The binder covers a patch on an RNA-binding protein from Comamonadaceae, where a run of hydrophobic side chains near the end of the sequence lies beside acidic residues and a proline-containing loop.

Target, possibly one domain of the full protein: MQALDLQPNMLTMAGVFYPTGYIFAMFPTEADAKSVGQTIERASLSKEPVILLSPQDVLEKVVRTVGSADIPLPSAGTEAATVRQYAALAGQGHWALMVHAPDADETEAVMDVVRTAPFSFAEKYRMLVIEDLA

Starting design, a helical minibinder of 92 residues: GMSAEEILAEMRKELKQDIKDFKQELKDNPNMSVKEMREKLRKIFRDKMAKLRKMFEANGLGEEFEEESKGAEEEDYDIVADKLAKRLKKLQ

Modelled complex:
Amino acid sequence: MQALDLQPNMLTMAGVFYPTGYIFAMFPTEADAKSVGQTIERASLSKEPVILLSPQDVLEKVVRTVGSADIPLPSAGTEAATVRQYAALAGQGHWALMVHAPDADETEAVMDVVRTAPFSFAEKYRMLVIEDLA
Amino acid sequence: GMSAEEILAEMRKELKQDIKDFKQELKDNPNMSVKEMREKLRKIFRDKMAKLRKMFEANGLGEEFEEESKGAEEEDYDIVADKLAKRLKKLQ
Repeated sequence: MQALDLQPNMLTMAGVFYPTGYIFAMFPTEADAKSVGQTIERASLSKEPVILLSPQDVLEKVVRTVGSADIPLPSAGTEAATVRQYAALAGQGHWALMVHAPDADETEAVMDVVRTAPFSFAEKYRMLVIEDLA
Repeated sequence: GMSAEEILAEMRKELKQDIKDFKQELKDNPNMSVKEMREKLRKIFRDKMAKLRKMFEANGLGEEFEEESKGAEEEDYDIVADKLAKRLKKLQ
């Protein structure tokens, strides 16, 4: 697993976190996040390394990219409410994984592993909408 | 011409409004079956994806569209529509 290094394909032109093609999932514990992430990598369910985010990474690298005055609404959901949820869970010590899973088969395979652990939520960033995977 | 991000922002805005309009239609027709809801929502998503492709192509961004669509397969939008239909039916 690797740390998050924000790439242009993970941001809108305004610099707001929107990693199209990624599953973003949060877990109550570091141990569950790491175990799930390691299982995904061992099974080669993604063509890319799994990204592990600590609660601090979520706050500093994800939540910080979304200012209240500059938040675009790029989907049918409420991105402002979603970011508040990320911030609240990170404040409670929840860890996150980002997994590149652009097609349906990859998404289902990754989610079969995520569901083996207690997870707080899981979402997939699609071109036009954020899909709830829970 | 429009940039890719401008096209995406516009299409996301339109899709949000289309879903809002569908929710109003559902309020006006509370006995709509989950099958009919799936069919209507699938059409909404499919039409929006088709429009997205056309806008990218019209702005010389066809190659960029192919690269972006690797991260969001069009056929998977039927799955999104089906899930949304089930959730909206439960909320009735």

The structures and binding effects here are computed, so they are presumably sensible estimates, but none is a measurement.

At the start, binder helices 1 to 3 gather around the target's hydrophobic Met127, Leu128 and Val129, while helix 4 meets its charged Arg126, Glu131 and Asp132. Each trial mutates the template, meaning the best design so far, and is compared with it. Residues belong to the binder unless identified as the target's.

Problem: What do Leu15Phe and Lys16Tyr in helix 1 do together with Arg87Phe in helix 4?

Solution: They are predicted to weaken binding greatly. In the template, Leu15 rests on target Leu128, Lys16 grazes target Leu73, and Arg87 forms a salt bridge with target Asp132. Phenylalanine cannot supply that charge, but the variant has no reliable placement, so its new contacts are unknown.

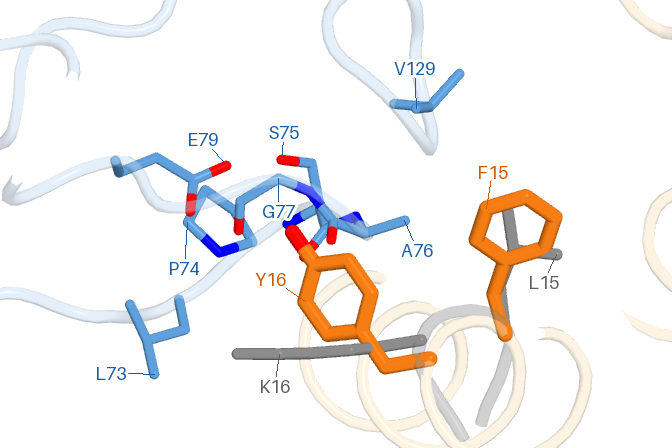
Leu15Phe and Lys16Tyr are overlaid on the template's pose near target Leu73 and Val129, with old side chains gray, new ones orange and target residues blue. Here and below, any dashes link polar atoms that lie close in one sampled model; the discussion ignores those that don't recur across predictions.

Problem: How does the design respond to Leu26Met, Tyr77Met and Lys83Phe?

Solution: Predicted affinity is lower. On helix 4, Met77 loses the tyrosine's contact with target Arg126, and Phe83 trades a salt bridge with target Glu131 for packing against target Asp132. An uncharged ring is plausibly a poor partner for these acids. Position 26 has no lasting contact either way.

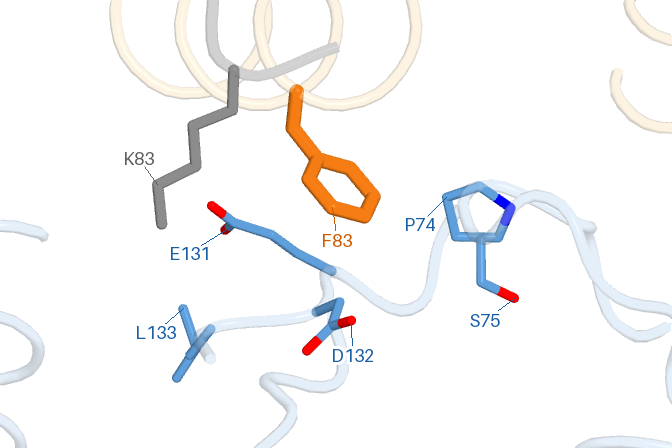
Lys83Phe is shown near target Glu131 and Asp132.

Problem: What follows from pairing Lys16His with Arg87Lys?

Solution: The pair is predicted to strengthen binding, and this variant becomes the template. Where Lys16 only brushed target Leu73, His16 lies against target Pro72 and Pro74, whose rings can suit a flat side chain. Lys87 preserves the salt bridge to target Asp132, adding contact with target Thr78 and a hydrogen bond to the backbone of target Ala134. Leu84 and Leu91 also settle onto the target loop, and Leu15 reaches target Val129. Neither mutation can be credited alone.

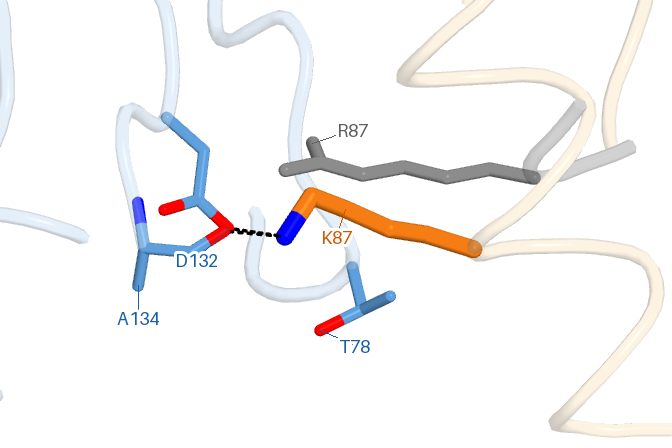
Arg87Lys appears beside target Thr78, Asp132 and Ala134.

Problem: Where do Leu52Met, Ile79Asp, Lys83Phe and Leu91Ile take the new template?

Solution: They lower the predicted affinity. Met52 in helix 2 touches target Met127 and Leu128 as leucine did, and position 79 stays out of steady contact. Ile91, however, loosens against target Thr78, and Phe83 again gives up the bridge to target Glu131. That recurring loss suggests the charge pair is useful, though neither trial isolates it.

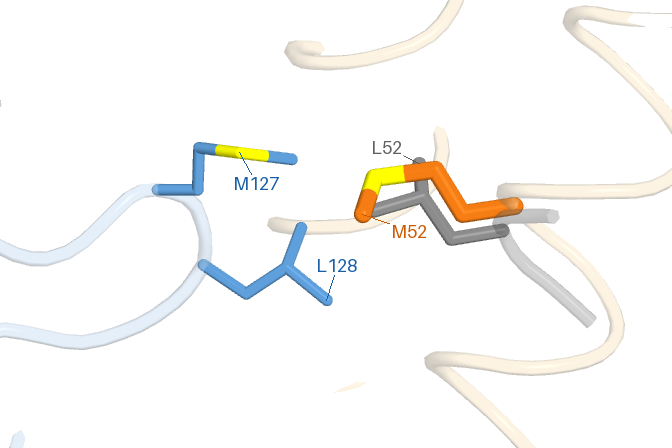
Leu52Met is drawn with target Met127 and Leu128.

Problem: What happens with Lys13Ile and Leu15Tyr, both in helix 1?

Solution: Predicted affinity is much lower. Position 13 has no stable contact before or after. Tyr15 keeps the leucine's contact with target Val129 but leaves target Leu128, as does Met11, and His16 slips off target Pro74. A bulky, rigid ring may fit poorly here and displace its neighbours.

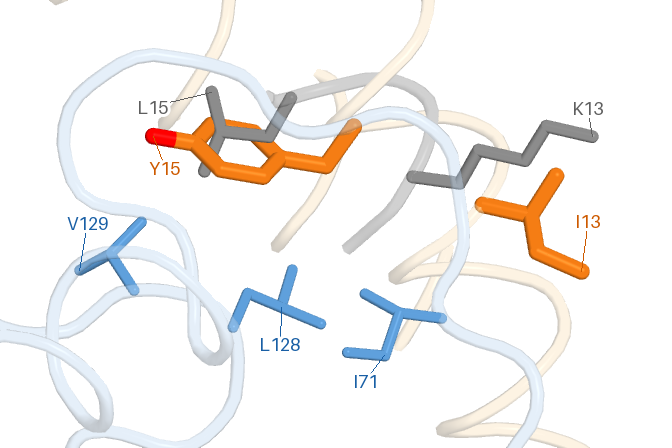
Leu15Tyr and Lys13Ile are shown with target Ile71, Leu128 and Val129.

Problem: What should we expect of Arg12Ile with Lys87Met?

Solution: Binding is predicted to weaken sharply, and no dependable bound arrangement emerges. The template's Arg12, in helix 1, lies along target Tyr18, Pro74 and Leu128 and hydrogen-bonds to the backbone of target Met127. An isoleucine side chain is shorter and cannot donate that bond, while methionine at 87 cannot form the salt bridge to target Asp132. Either loss could matter.

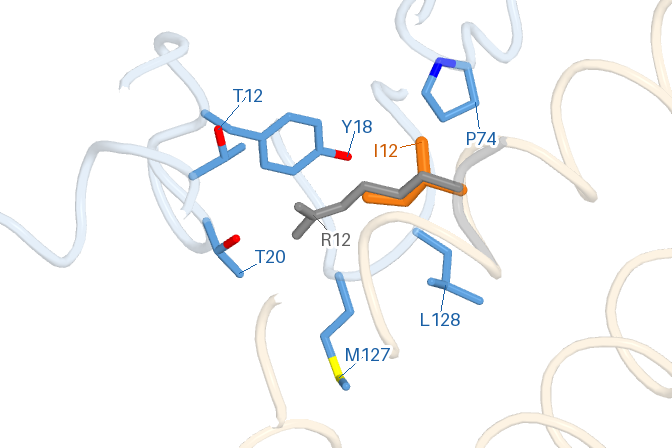
Arg12Ile is overlaid on the template's pose near target Tyr18, Pro74 and Met127.

Problem: How do Glu68Leu, Val80Trp and Leu91His fare?

Solution: They bring a large fall in predicted affinity. Beforehand, Glu68 in helix 3 touches target Met127, Val80 sits against target Arg126 and Glu131, and Leu91 meets target Thr78. Tryptophan may be too large for the valine's space, but the variant's position is too uncertain to confirm it.

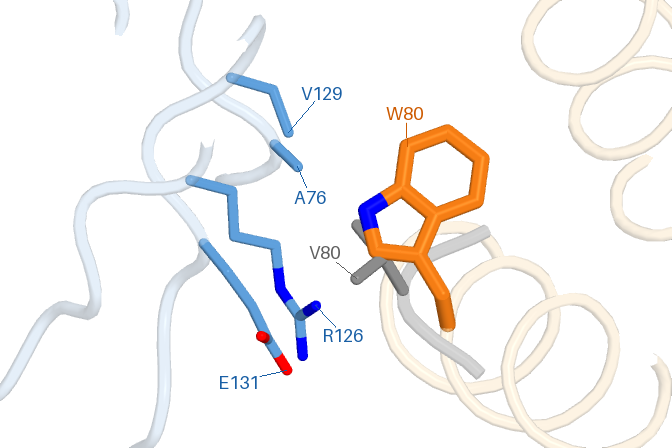
Val80Trp is superimposed on the template's pose beside target Arg126, Val129 and Glu131.

Problem: What if the mutations are His16Lys, Glu68Leu and Tyr77Phe?

Solution: These are predicted to weaken binding severely, leaving no trustworthy complex to inspect. They remove the histidine ring from target Pro72 and Pro74 and alter a neighbour of target Met127. The template's Tyr77 contacts target Arg126 and Val129 and hydrogen-bonds to the backbone of target Leu128, so the hydroxyl that phenylalanine lacks may also count.

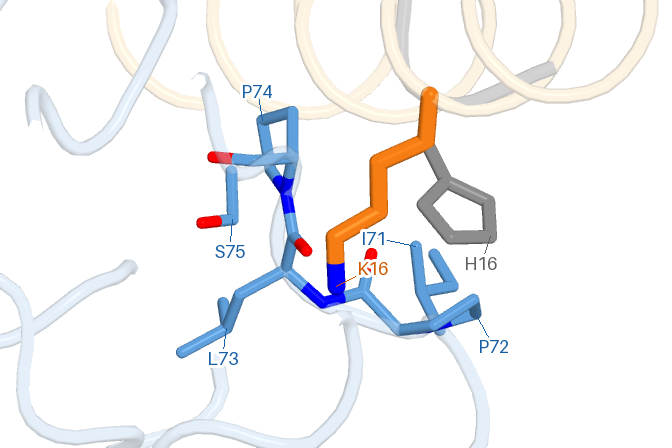
His16Lys is laid over the template's pose near target Pro72, Leu73 and Pro74.

Problem: And what of His16Lys combined with Lys48Phe?

Solution: Predicted affinity is again far lower. Lys16 merely skims target Asp70, Ile71 and Glu79 instead of resting on the prolines. In helix 2, Phe48 makes less contact with target Leu128 than lysine did, a reminder that a more hydrophobic side chain need not pack better. Met11 and Leu15 also lose contacts with the target's hydrophobic run.

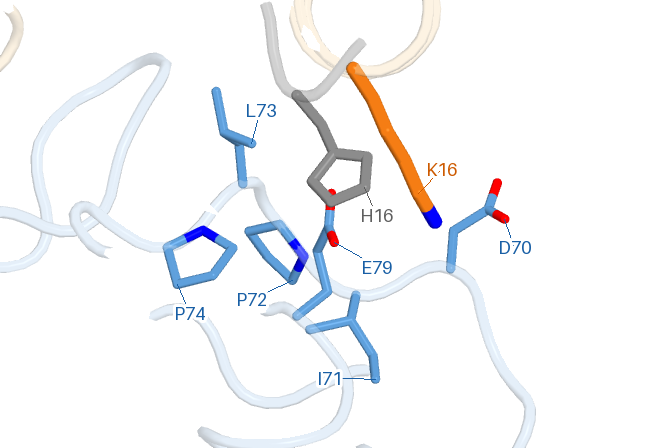
His16Lys is shown with the target loop from Asp70 to Pro74 and target Glu79.

Problem: What is the effect of Met49Arg, Glu68Val, Tyr77Phe and Lys87Glu?

Solution: The set is predicted to weaken binding. Arg49 in helix 2 abandons the methionine's contact with target Leu128, and Phe77 loses the backbone hydrogen bond, while Val68 still meets target Met127. Glu87 stays on target Thr78 but has no salt bridge to target Asp132, which presumably now repels it.

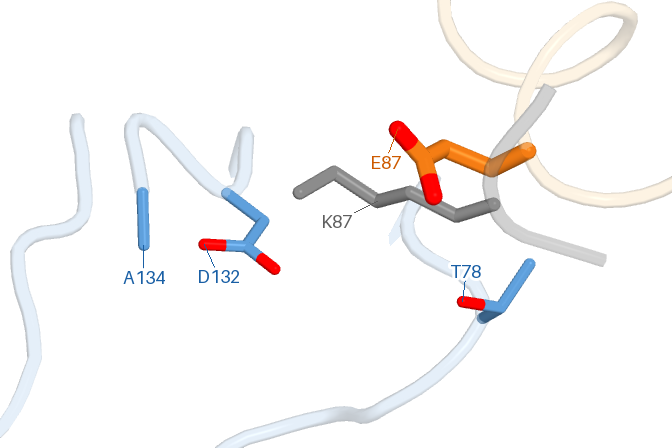
Lys87Glu appears with target Thr78, Asp132 and Ala134.

Problem: How do Arg12Gln, Tyr77Ile and Leu84Val compare with the template?

Solution: Their predicted affinity is much lower. Gln12 retains the hydrogen bond to target Met127 and the contact with target Leu128, but not the packing on target Tyr18 and Pro74. This hints that arginine offers useful reach as well as a donor. The cause may be shared, since Ile77 disengages from the target and Val84 keeps target Ala76 but loses target Gly77.

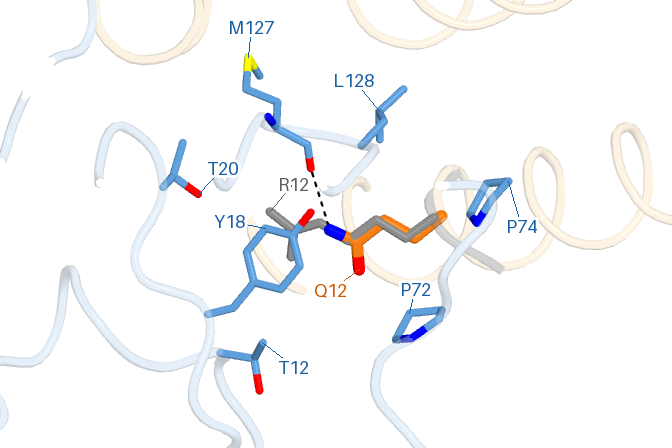
Arg12Gln is drawn among target Tyr18, Pro74, Met127 and Leu128.

Problem: What comes of Arg12Met, Leu15Glu and Glu68Ala?

Solution: Binding is predicted to be far weaker, and the binder cannot be placed with confidence. Methionine lacks the arginine's donor group for the backbone of target Met127, and alanine offers that residue less surface than Glu68 did. Glu15 would put a charge where leucine covered target Leu128 and Val129, which is probably costly.

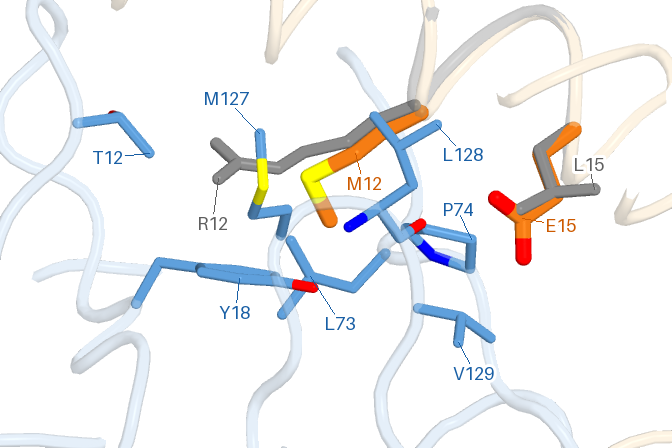
Arg12Met and Leu15Glu are overlaid on the template's pose near target Met127, Leu128 and Val129.

Problem: Which way do Glu6Phe, Leu15Met and Lys87Arg move the prediction?

Solution: Predicted affinity is higher, and all three enter the template. Met15 lies against target Pro74 and Leu128, whereas leucine met target Leu128 and Val129. Its flexible, unbranched chain may help span the loop and the hydrophobic run. Arg87 leaves target Thr78 but keeps the bonds to target Asp132 and Ala134, and Arg12 gains a hydrogen bond to target Thr20. Phe6 in helix 1 touches target Met13 less than glutamate did. Their separate contributions are unknown.

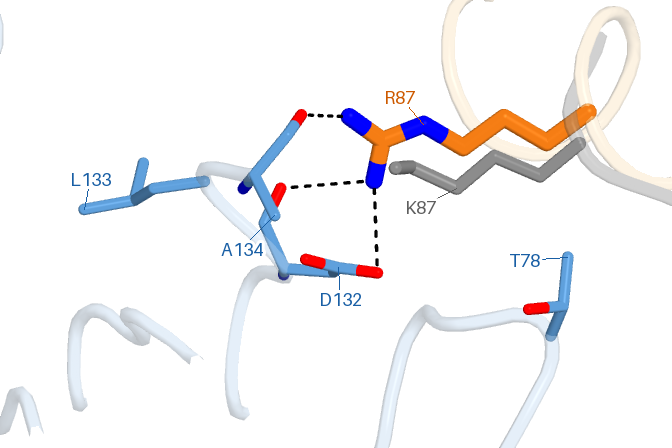
Lys87Arg is shown near target Thr78, Asp132 and Ala134.

Problem: What results from Phe6Glu, Glu10Leu, Leu52Ala and Arg87Lys?

Solution: Together they are predicted to strengthen binding, and they are carried forward. Glu6 regains its packing against target Met13, and Lys87 holds the same partners as arginine. Position 10 in helix 1 has no persistent contact in either form. Ala52 retreats to the edge of target Leu128, while nearby Met49 picks up target Met127. These contacts do not clearly explain the gain.

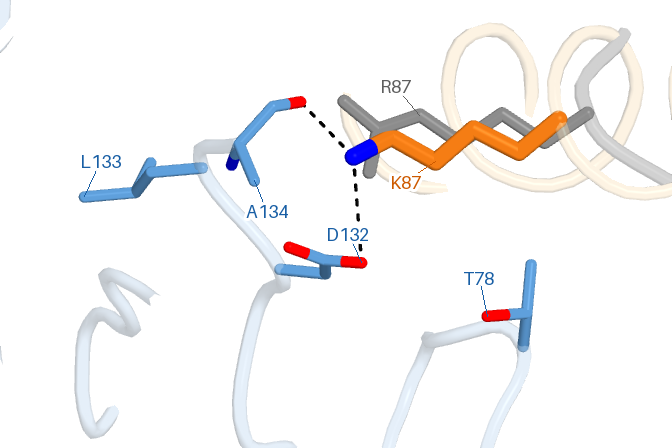
Arg87Lys is drawn beside target Asp132, Leu133 and Ala134.

Problem: How does this template take Met15Phe, His16Tyr, Lys23Thr and Leu84Thr?

Solution: Predicted affinity drops steeply. Phe15 keeps target Leu128 and Val129 but loses target Pro74. Tyr16 touches only target Pro72, whereas histidine covered target Pro72 to Pro74 and hydrogen-bonded to the backbone of target Leu73. Thr23 exchanges a hydrogen bond to the backbone of target Gly77 for contact with target Ala76, and Thr84 shifts from target Ala76 and Gly77 to target Pro74. With Leu88 and Leu91 also leaving target Thr78, a disrupted fit along the loop is the likely cause.

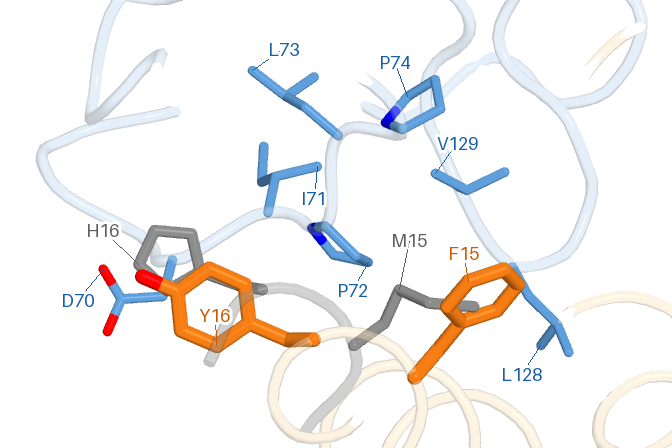
His16Tyr and Met15Phe appear with target Pro72, Pro74, Leu128 and Val129.

Problem: What do Met11Val, Arg12Met, Met15Ile and Lys48Phe produce?

Solution: They are predicted to weaken binding greatly, with no credible placement on the target. All four original residues border target Leu128, Lys48 only lightly. The shorter, branched valine and isoleucine may not reach as the methionines do, and the Met12 side chain cannot donate the hydrogen bond to target Met127.

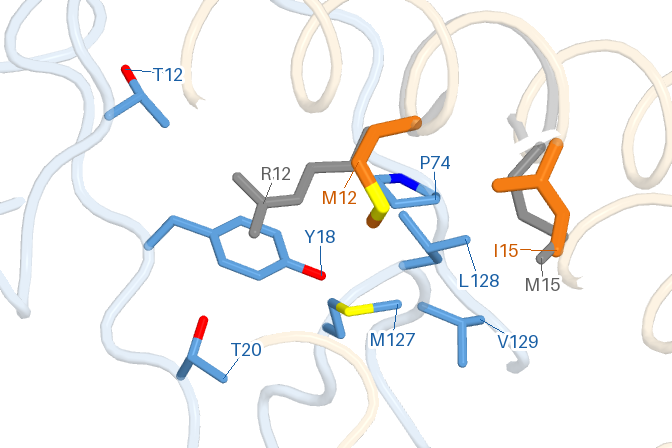
Arg12Met and Met15Ile are superimposed on the template's pose near target Tyr18, Pro74 and Leu128.

The best design overall carries Glu10Leu, Leu15Met, Lys16His, Leu52Ala and Arg87Lys. Its predicted affinity is much higher than the starting design's, and its interface is modelled with confidence.

Final design: GMSAEEILALMRKEMHQDIKDFKQELKDNPNMSVKEMREKLRKIFRDKMAKARKMFEANGLGEEFEEESKGAEEEDYDIVADKLAKKLKKLQ

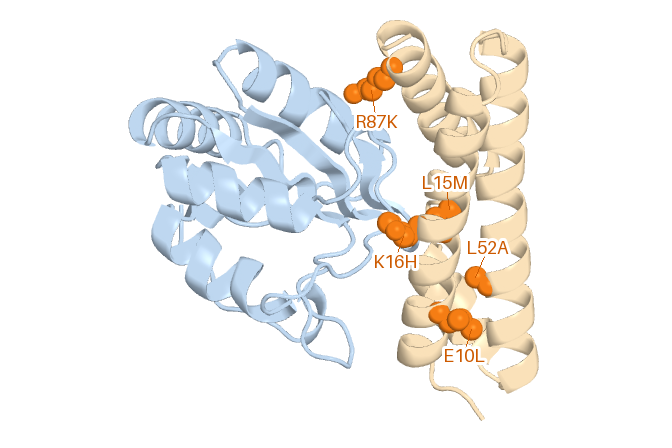
The whole final complex shows the target in pale blue and the binder in pale orange, with side chains that differ from the start as orange spheres.

What, then, does this target want? The predictions favor hydrophobic cover for target Met127, Leu128 and Val129, supplied by Leu8, Met11, Met15, Phe45, Met49 and Phe65. They favor arginine at 12, which combines long reach with a hydrogen bond to the target backbone. Along the target loop, they favor flexible methionine at 15, histidine at 16 against the prolines, Lys23 as a donor, and leucines at 84, 88 and 91. Target Glu131 and Asp132 are best met by positive charges at 83 and 87, with either lysine or arginine serving at 87.

The predictions disfavor variants with an aromatic or acidic residue at 15, tryptophan at 80, replacements for Arg12, His16 or Tyr77, or no positive charge at 83 or 87. Tyr77 is not among the final design's contacts, so its role is less clear. Because every trial changes several residues, each of these preferences is an inference from combinations.